The target is dihydrofolate reductase from Phycisphaerales.

Target sequence: MATVLIAAMGLNRVIGREGDLPWHQPADLAHFKKLTLHHPVIMGRKTFESFEGTLPGRLNIVVTRNQEYRASGADVVASLESAIATGKKKQPKSDIYVAGGGEIYAQALTAADRIELTLIHAQPEGDAEFPGLPAGDFQVTQVRYREPDAANPLAMTFLTLERD

Starting nanobody, numbered sequentially along the chain: QVQLVESGGGSVQAGGSLRLSCAASGYTIKDYVMAWFRQAPGKGDERVAVIYVVLGVTNYADSVKGRFTISQDNAKNTVYLQMNSLKPEDTALYYCASRAVYSPGKLYDNWGQGTQVTVSS

All structures and outcomes here were computed, and none has been checked by experiment.

The first design combined two replacements in the binder, Y32->F in CDR1 and L55->T in CDR2. Y32 had rested against the target's H24. The binder's L55 had sat among the target's L29, F32 and F51, with a backbone hydrogen bond to R58. The design ranked worse than the start, and its position on the target became uncertain. Threonine is shorter and more polar than leucine and probably suited that hydrophobic patch poorly, although the loss of the tyrosine hydroxyl may also have mattered.

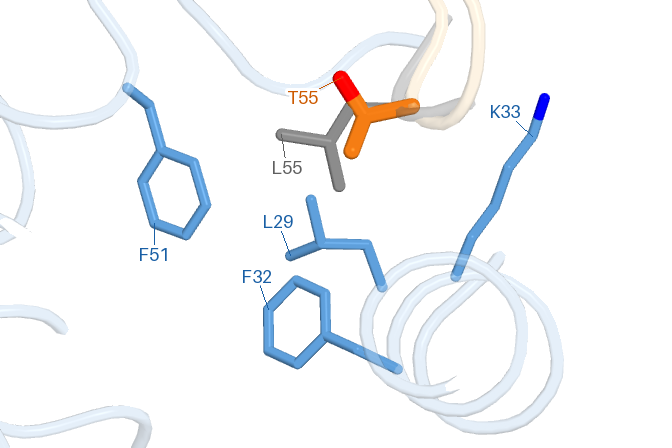
L55->T beside the target's L29, F32, K33 and F51, with the old side chain gray, the new one orange and the target's residues blue. Dashes in these pictures mark polar contacts in a single prediction; a bond that most other predictions lack is treated as absent in the text.

The next design paired L55->V with N59->F, both in CDR2. This changed the same leucine and removed an asparagine that had hydrogen-bonded to the backbone of the target's E52. It ranked far worse than the start, with no dependable placement. Valine is hydrophobic but has less reach than leucine, and a phenylalanine side chain cannot make the asparagine's hydrogen bond. Either could have been responsible.

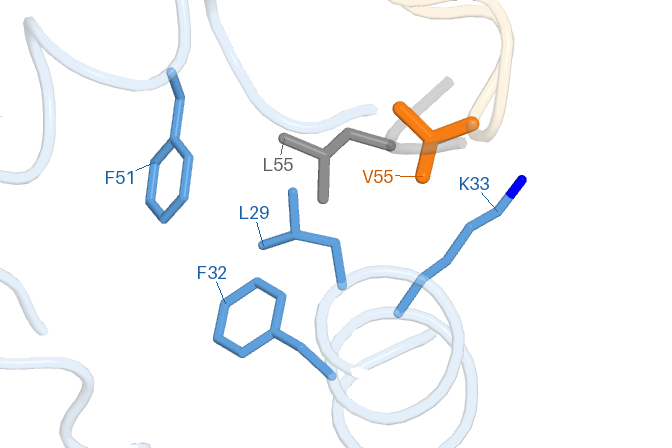
L55->V laid onto the earlier pose, with the target's L29, F32, K33 and F51.

L55->G was then tried with Y102->K in CDR3, where the tyrosine had lain along the target's L21, P22 and W23. The result ranked far worse, and the binder found no settled position. Glycine removed a side chain from one largely nonpolar surface while lysine brought a charge to another, so both contacts may have suffered.

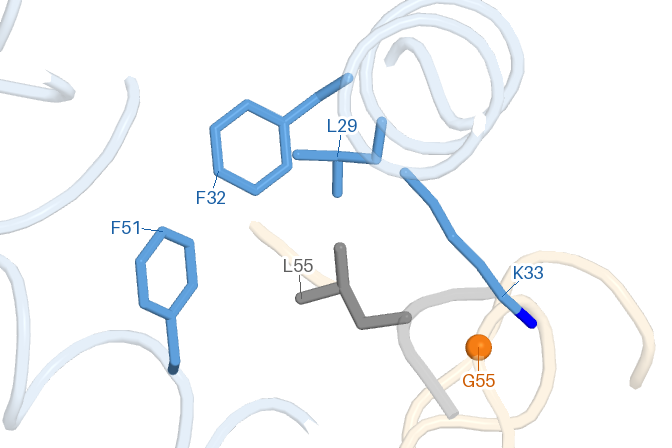
L55->G laid onto the earlier pose, near the target's L29, F32, K33 and F51.

K106->E reversed a charge in CDR3, at a lysine that had hydrogen-bonded to the backbone of the target's E49. The ranking was essentially unchanged, and the start remained the running best. E106 made no lasting contact with the target, and the binder adopted a different pose. The lysine's bond therefore seemed dispensable, though the change of pose made the comparison less direct.

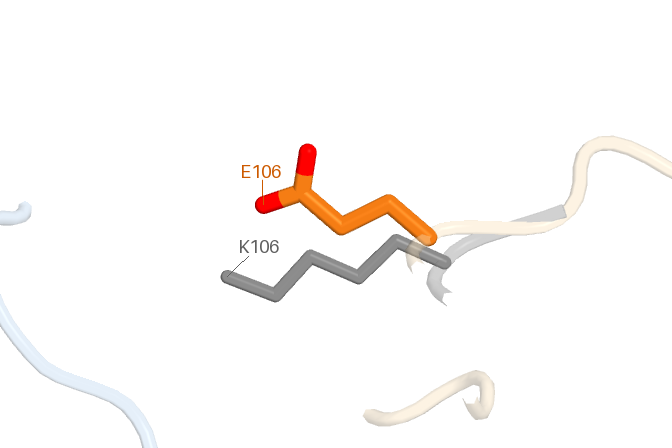
K106->E with the old binder laid onto the new pose and no target residue near enough to be drawn.

Two neighbours in CDR2 changed together in L55->M and G56->R. The leucine had met the target's L29, F32 and F51, while the glycine had only grazed K33 and P56. This design ranked far worse and could not be placed reliably. Methionine is usually a mild substitute for leucine, but arginine added bulk and a positive charge near the target's K33. It may also have strained a loop that relied on glycine's flexibility.

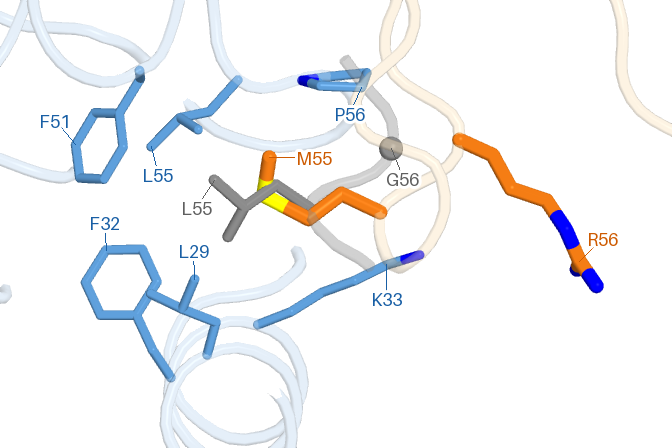
L55->M and G56->R laid onto the earlier pose, among the target's L29, F32, K33, F51, L55 and P56.

G56->D came with Y102->S, altering the glycine at the edge of the target's K33 and P56 and the tyrosine beside L21, P22 and W23. The pair ranked worse than the start and left the complex poorly defined. Aspartate might have been expected to suit the nearby K33, but any benefit was evidently outweighed, perhaps by the loss of the glycine or of the aromatic ring.

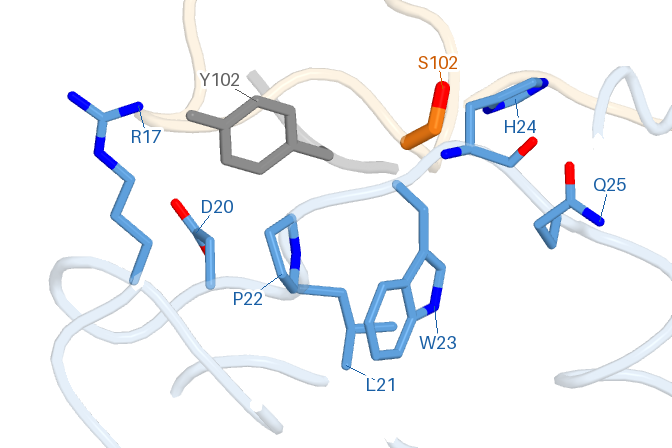
Y102->S laid onto the earlier pose, alongside the target's R17 and D20 through Q25.

L55->H and Y102->I again changed the binder's contacts with the target's L29, F32 and F51 and with its L21 to W23 stretch. They ranked far worse, without a trustworthy pose. A polar histidine ring was plausibly a poor match for the hydrophobic patch. Every design so far that changed the binder's L55 had lost ground, which suggested that leucine mattered there, although each had carried a second replacement.

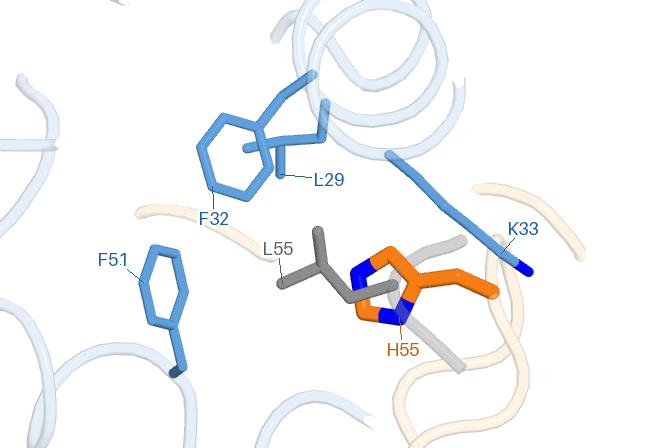
L55->H laid onto the earlier pose, facing the target's L29, F32, K33 and F51.

Y52->M replaced a CDR2 tyrosine that had leaned on the target's L29. On its own, it ranked far better than the start and became the running best. The methionine lay against the target's F51 and E52 instead. Its slim, flexible side chain probably fitted beside F51 in a way the rigid ring could not, letting CDR2 settle more comfortably on this part of the target.

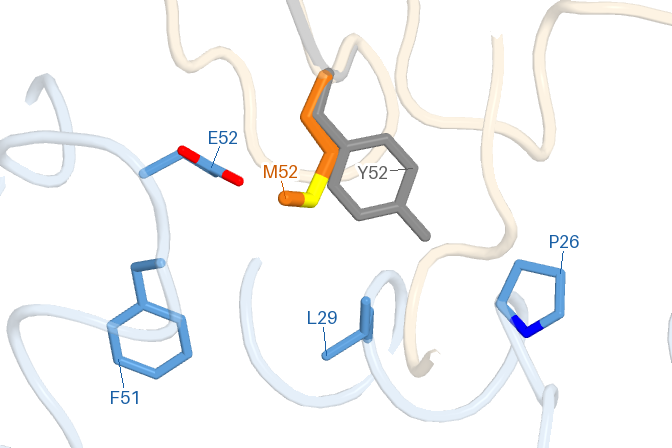
Y52->M with the target's P26, L29, F51 and E52.

On the M52 background, D31->F changed a CDR1 aspartate that touched the target's P26 and A151. It ranked far worse than the running best. F31 kept both neighbours and added a backbone hydrogen bond to H24, while the binder's N59 came to rest on the target's E52. These contacts did not explain the drop. A small polar residue may simply have suited this position better than a large hydrophobic one.

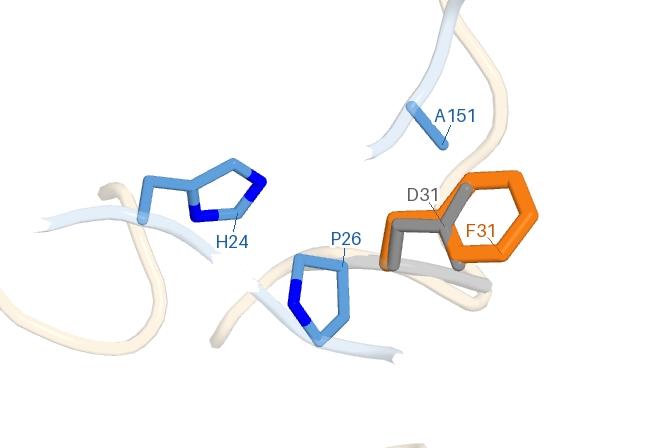
D31->F next to the target's H24, P26 and A151.

The following design carried V57->T in CDR2 and S103->F in CDR3. The valine had contacted the target's E52, G53 and L55, and the serine had only brushed D20. Together they ranked better, and both joined M52 in the running best. T57 hydrogen-bonded to the backbone of the target's F51 and nestled against F51, G53 and L55. The binder's T58 gained a backbone-to-backbone hydrogen bond with E52, while N59 lost its bond to that residue's backbone. F103 still made only glancing contact with D20. Threonine, which keeps valine's shape and adds a hydroxyl, was the likelier source of the gain, but neither replacement was tested alone.

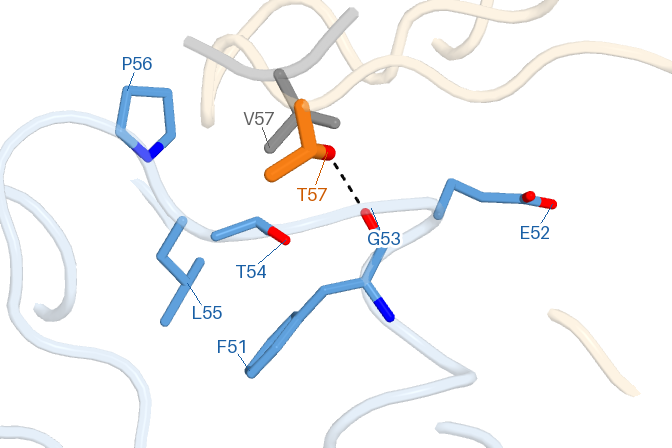
V57->T against the target's F51 through P56.

T57->R then exchanged that threonine, with its bond to the target's F51 backbone and its contacts with G53 and L55, for a long cationic side chain. The design ranked far worse than the running best and had no reliable docked position. Although the target's acidic E52 was close, the site seemed to need a compact residue that could lie near the backbone.

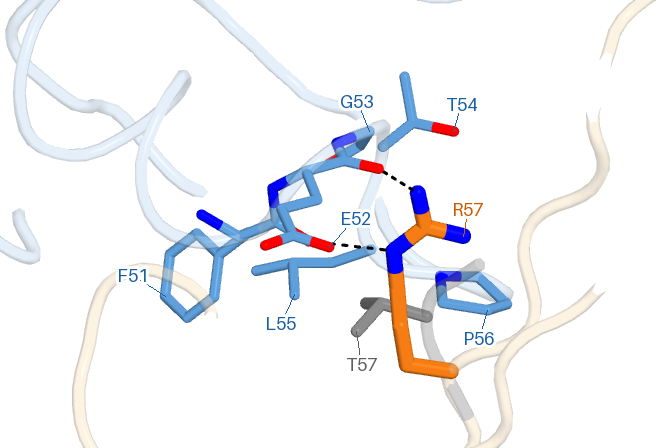
T57->R with the target's F51 through P56.

V101->Y and Y102->G moved the aromatic ring one place along CDR3. V101 had touched the target's H24 and L29 and made a backbone hydrogen bond to H24. In the running best, Y102 had hydrogen-bonded to R17 and lain against L21 and P22. The design ranked better, and both replacements were carried forward. Y101 preserved the valine's contacts and also reached P26, while G102 formed a backbone-to-backbone hydrogen bond with W23. Elsewhere, the binder's D31 gained a backbone bond to H24, and M52 and N59 closed against the target's E52. Glycine probably let the loop approach the target's backbone while the new tyrosine supplied packing, though their shares could not be separated. A ring at 102 was thus not essential, and the earlier designs with lysine, serine or isoleucine there could not be explained simply by its absence.

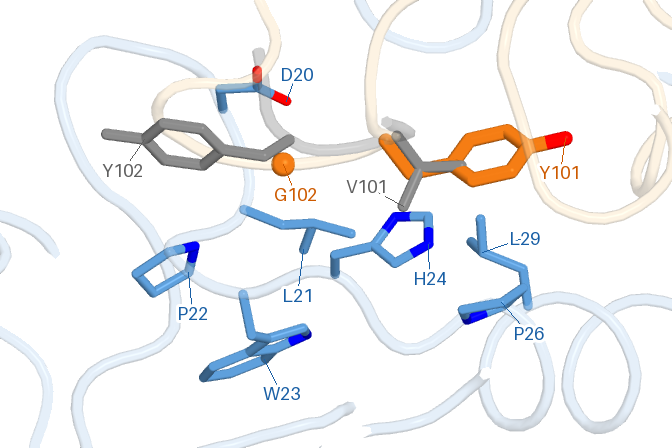
V101->Y and Y102->G along the target's D20 through H24, P26 and L29.

V54->Y enlarged a CDR2 residue that had sat against the target's L29 and A30, with a backbone hydrogen bond to K33. This ranked worse than the running best. Y54 touched P26, L29 and A30 but lacked the K33 bond, and the binder's L55 regained its backbone bond to R58. Meanwhile the target's E52 lost both its backbone bond with T58 and its salt bridge with R99, and Y101 came away from P26. The larger ring appeared to have shifted the binder at the expense of those contacts.

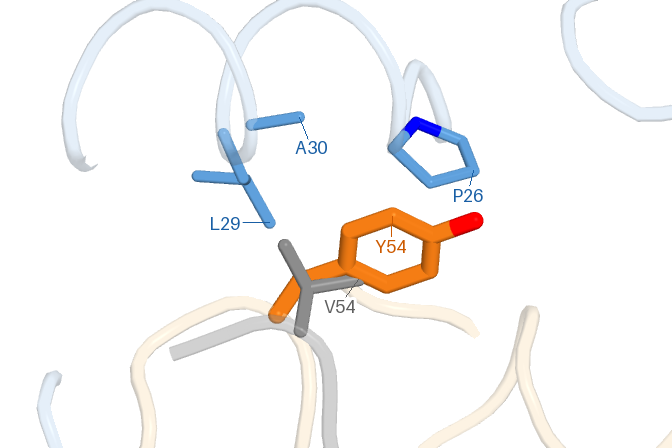
V54->Y beside the target's P26, L29 and A30.

With T57->K, another basic residue replaced the threonine that bonded to the target's F51 backbone and touched G53 and L55. The ranking was worse. K57 hydrogen-bonded to the backbones of E52 and T54 and stayed against G53, N59 recovered its bond to the E52 backbone, and V54 reached P26. However, the binder's V50 left E52, M52 left F51, and V54 lost its bond to K33. The new polar contacts apparently did not compensate for the disturbed seating of CDR2.

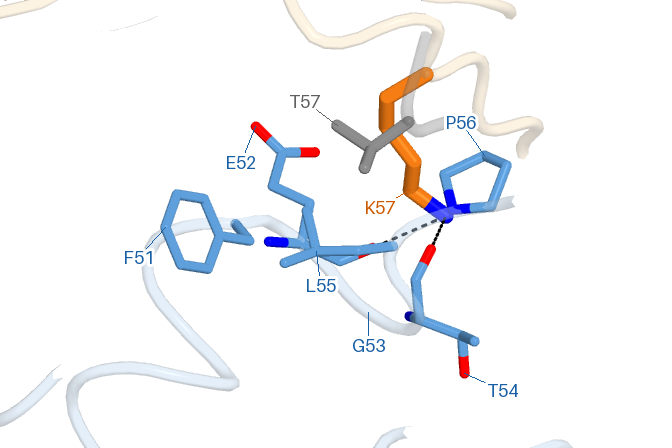
T57->K with the target's F51 through P56.

V54->N was combined with K106->R. The valine had contacted the target's L29, A30 and K33, and the lysine by now rested on D20. The combination ranked far worse than the running best. N54 touched only P26, whereas R106 stayed on D20 and formed salt bridges with D20 and E52, and T57 picked up contact with F51. Losing the nonpolar fit against L29 and A30 was the more plausible cause, although the arginine could not be cleared. The added salt bridges did not rescue the design.

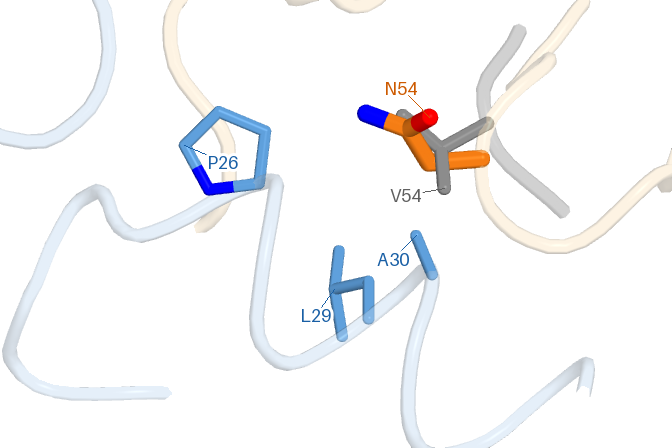
V54->N near the target's P26, L29 and A30.

D31->I and T57->D replaced the aspartate that touched the target's P26 and made a backbone bond to H24, and the threonine bonded to the F51 backbone. The design ranked far worse, and its placement was uncertain. Aspartate at 57 would have brought negative charge near the target's E52, and isoleucine at 31 echoed the earlier hydrophobic replacement there. Both were plausible liabilities.

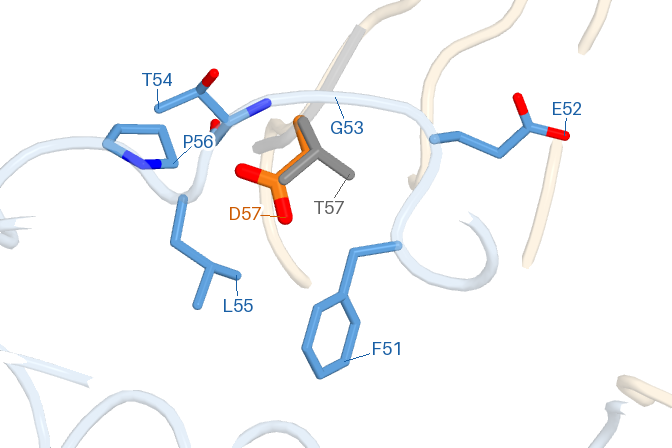
T57->D laid onto the earlier pose, with the target's F51 through P56.

The best design overall carried Y52->M, V57->T, V101->Y, Y102->G and S103->F. It ranked far better than the start and had a confidently predicted interface.

Final sequence: QVQLVESGGGSVQAGGSLRLSCAASGYTIKDYVMAWFRQAPGKGDERVAVIMVVLGTTNYADSVKGRFTISQDNAKNTVYLQMNSLKPEDTALYYCASRAYGFPGKLYDNWGQGTQVTVSS

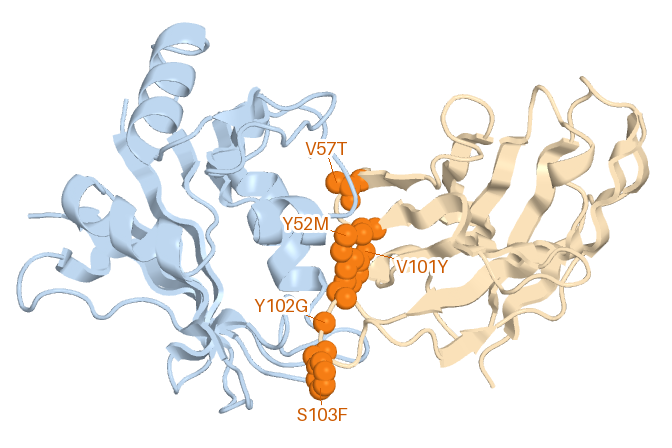
The whole final complex, with the target pale blue, the binder pale orange and side chains that differ from the start shown as orange spheres.

The predictions favor a binder that combines close nonpolar packing with backbone hydrogen bonds along two stretches of this target. Around the target's F51 to L55, they favor flexible methionine at binder position 52, the clearest single gain, with leucine at 55 against F51 and a compact threonine at 57 bonded to its backbone. The target's E52 is held by salt bridges from the binder's R47 and R99 and by hydrogen bonds from T58 and N59. A small hydrophobic valine at 54 suits the target's L29 and A30.

Along the target's L21 to P26, they favor tyrosine at 101 across H24, P26 and L29, paired with glycine at 102 for backbone bonding to W23. In the final model, the binder's F103 rested on R17 and bonded through its backbone to L21, while D31 and Y32 flanked H24. The predictions argue against hydrophobic bulk at 31, a large or polar residue at 54, and charged residues at 57. On less direct evidence, they also favor leaving the binder's L55 and G56 alone. Extra salt bridges or hydrogen bonds were not enough to improve predicted binding when the close fit of CDR2 was lost.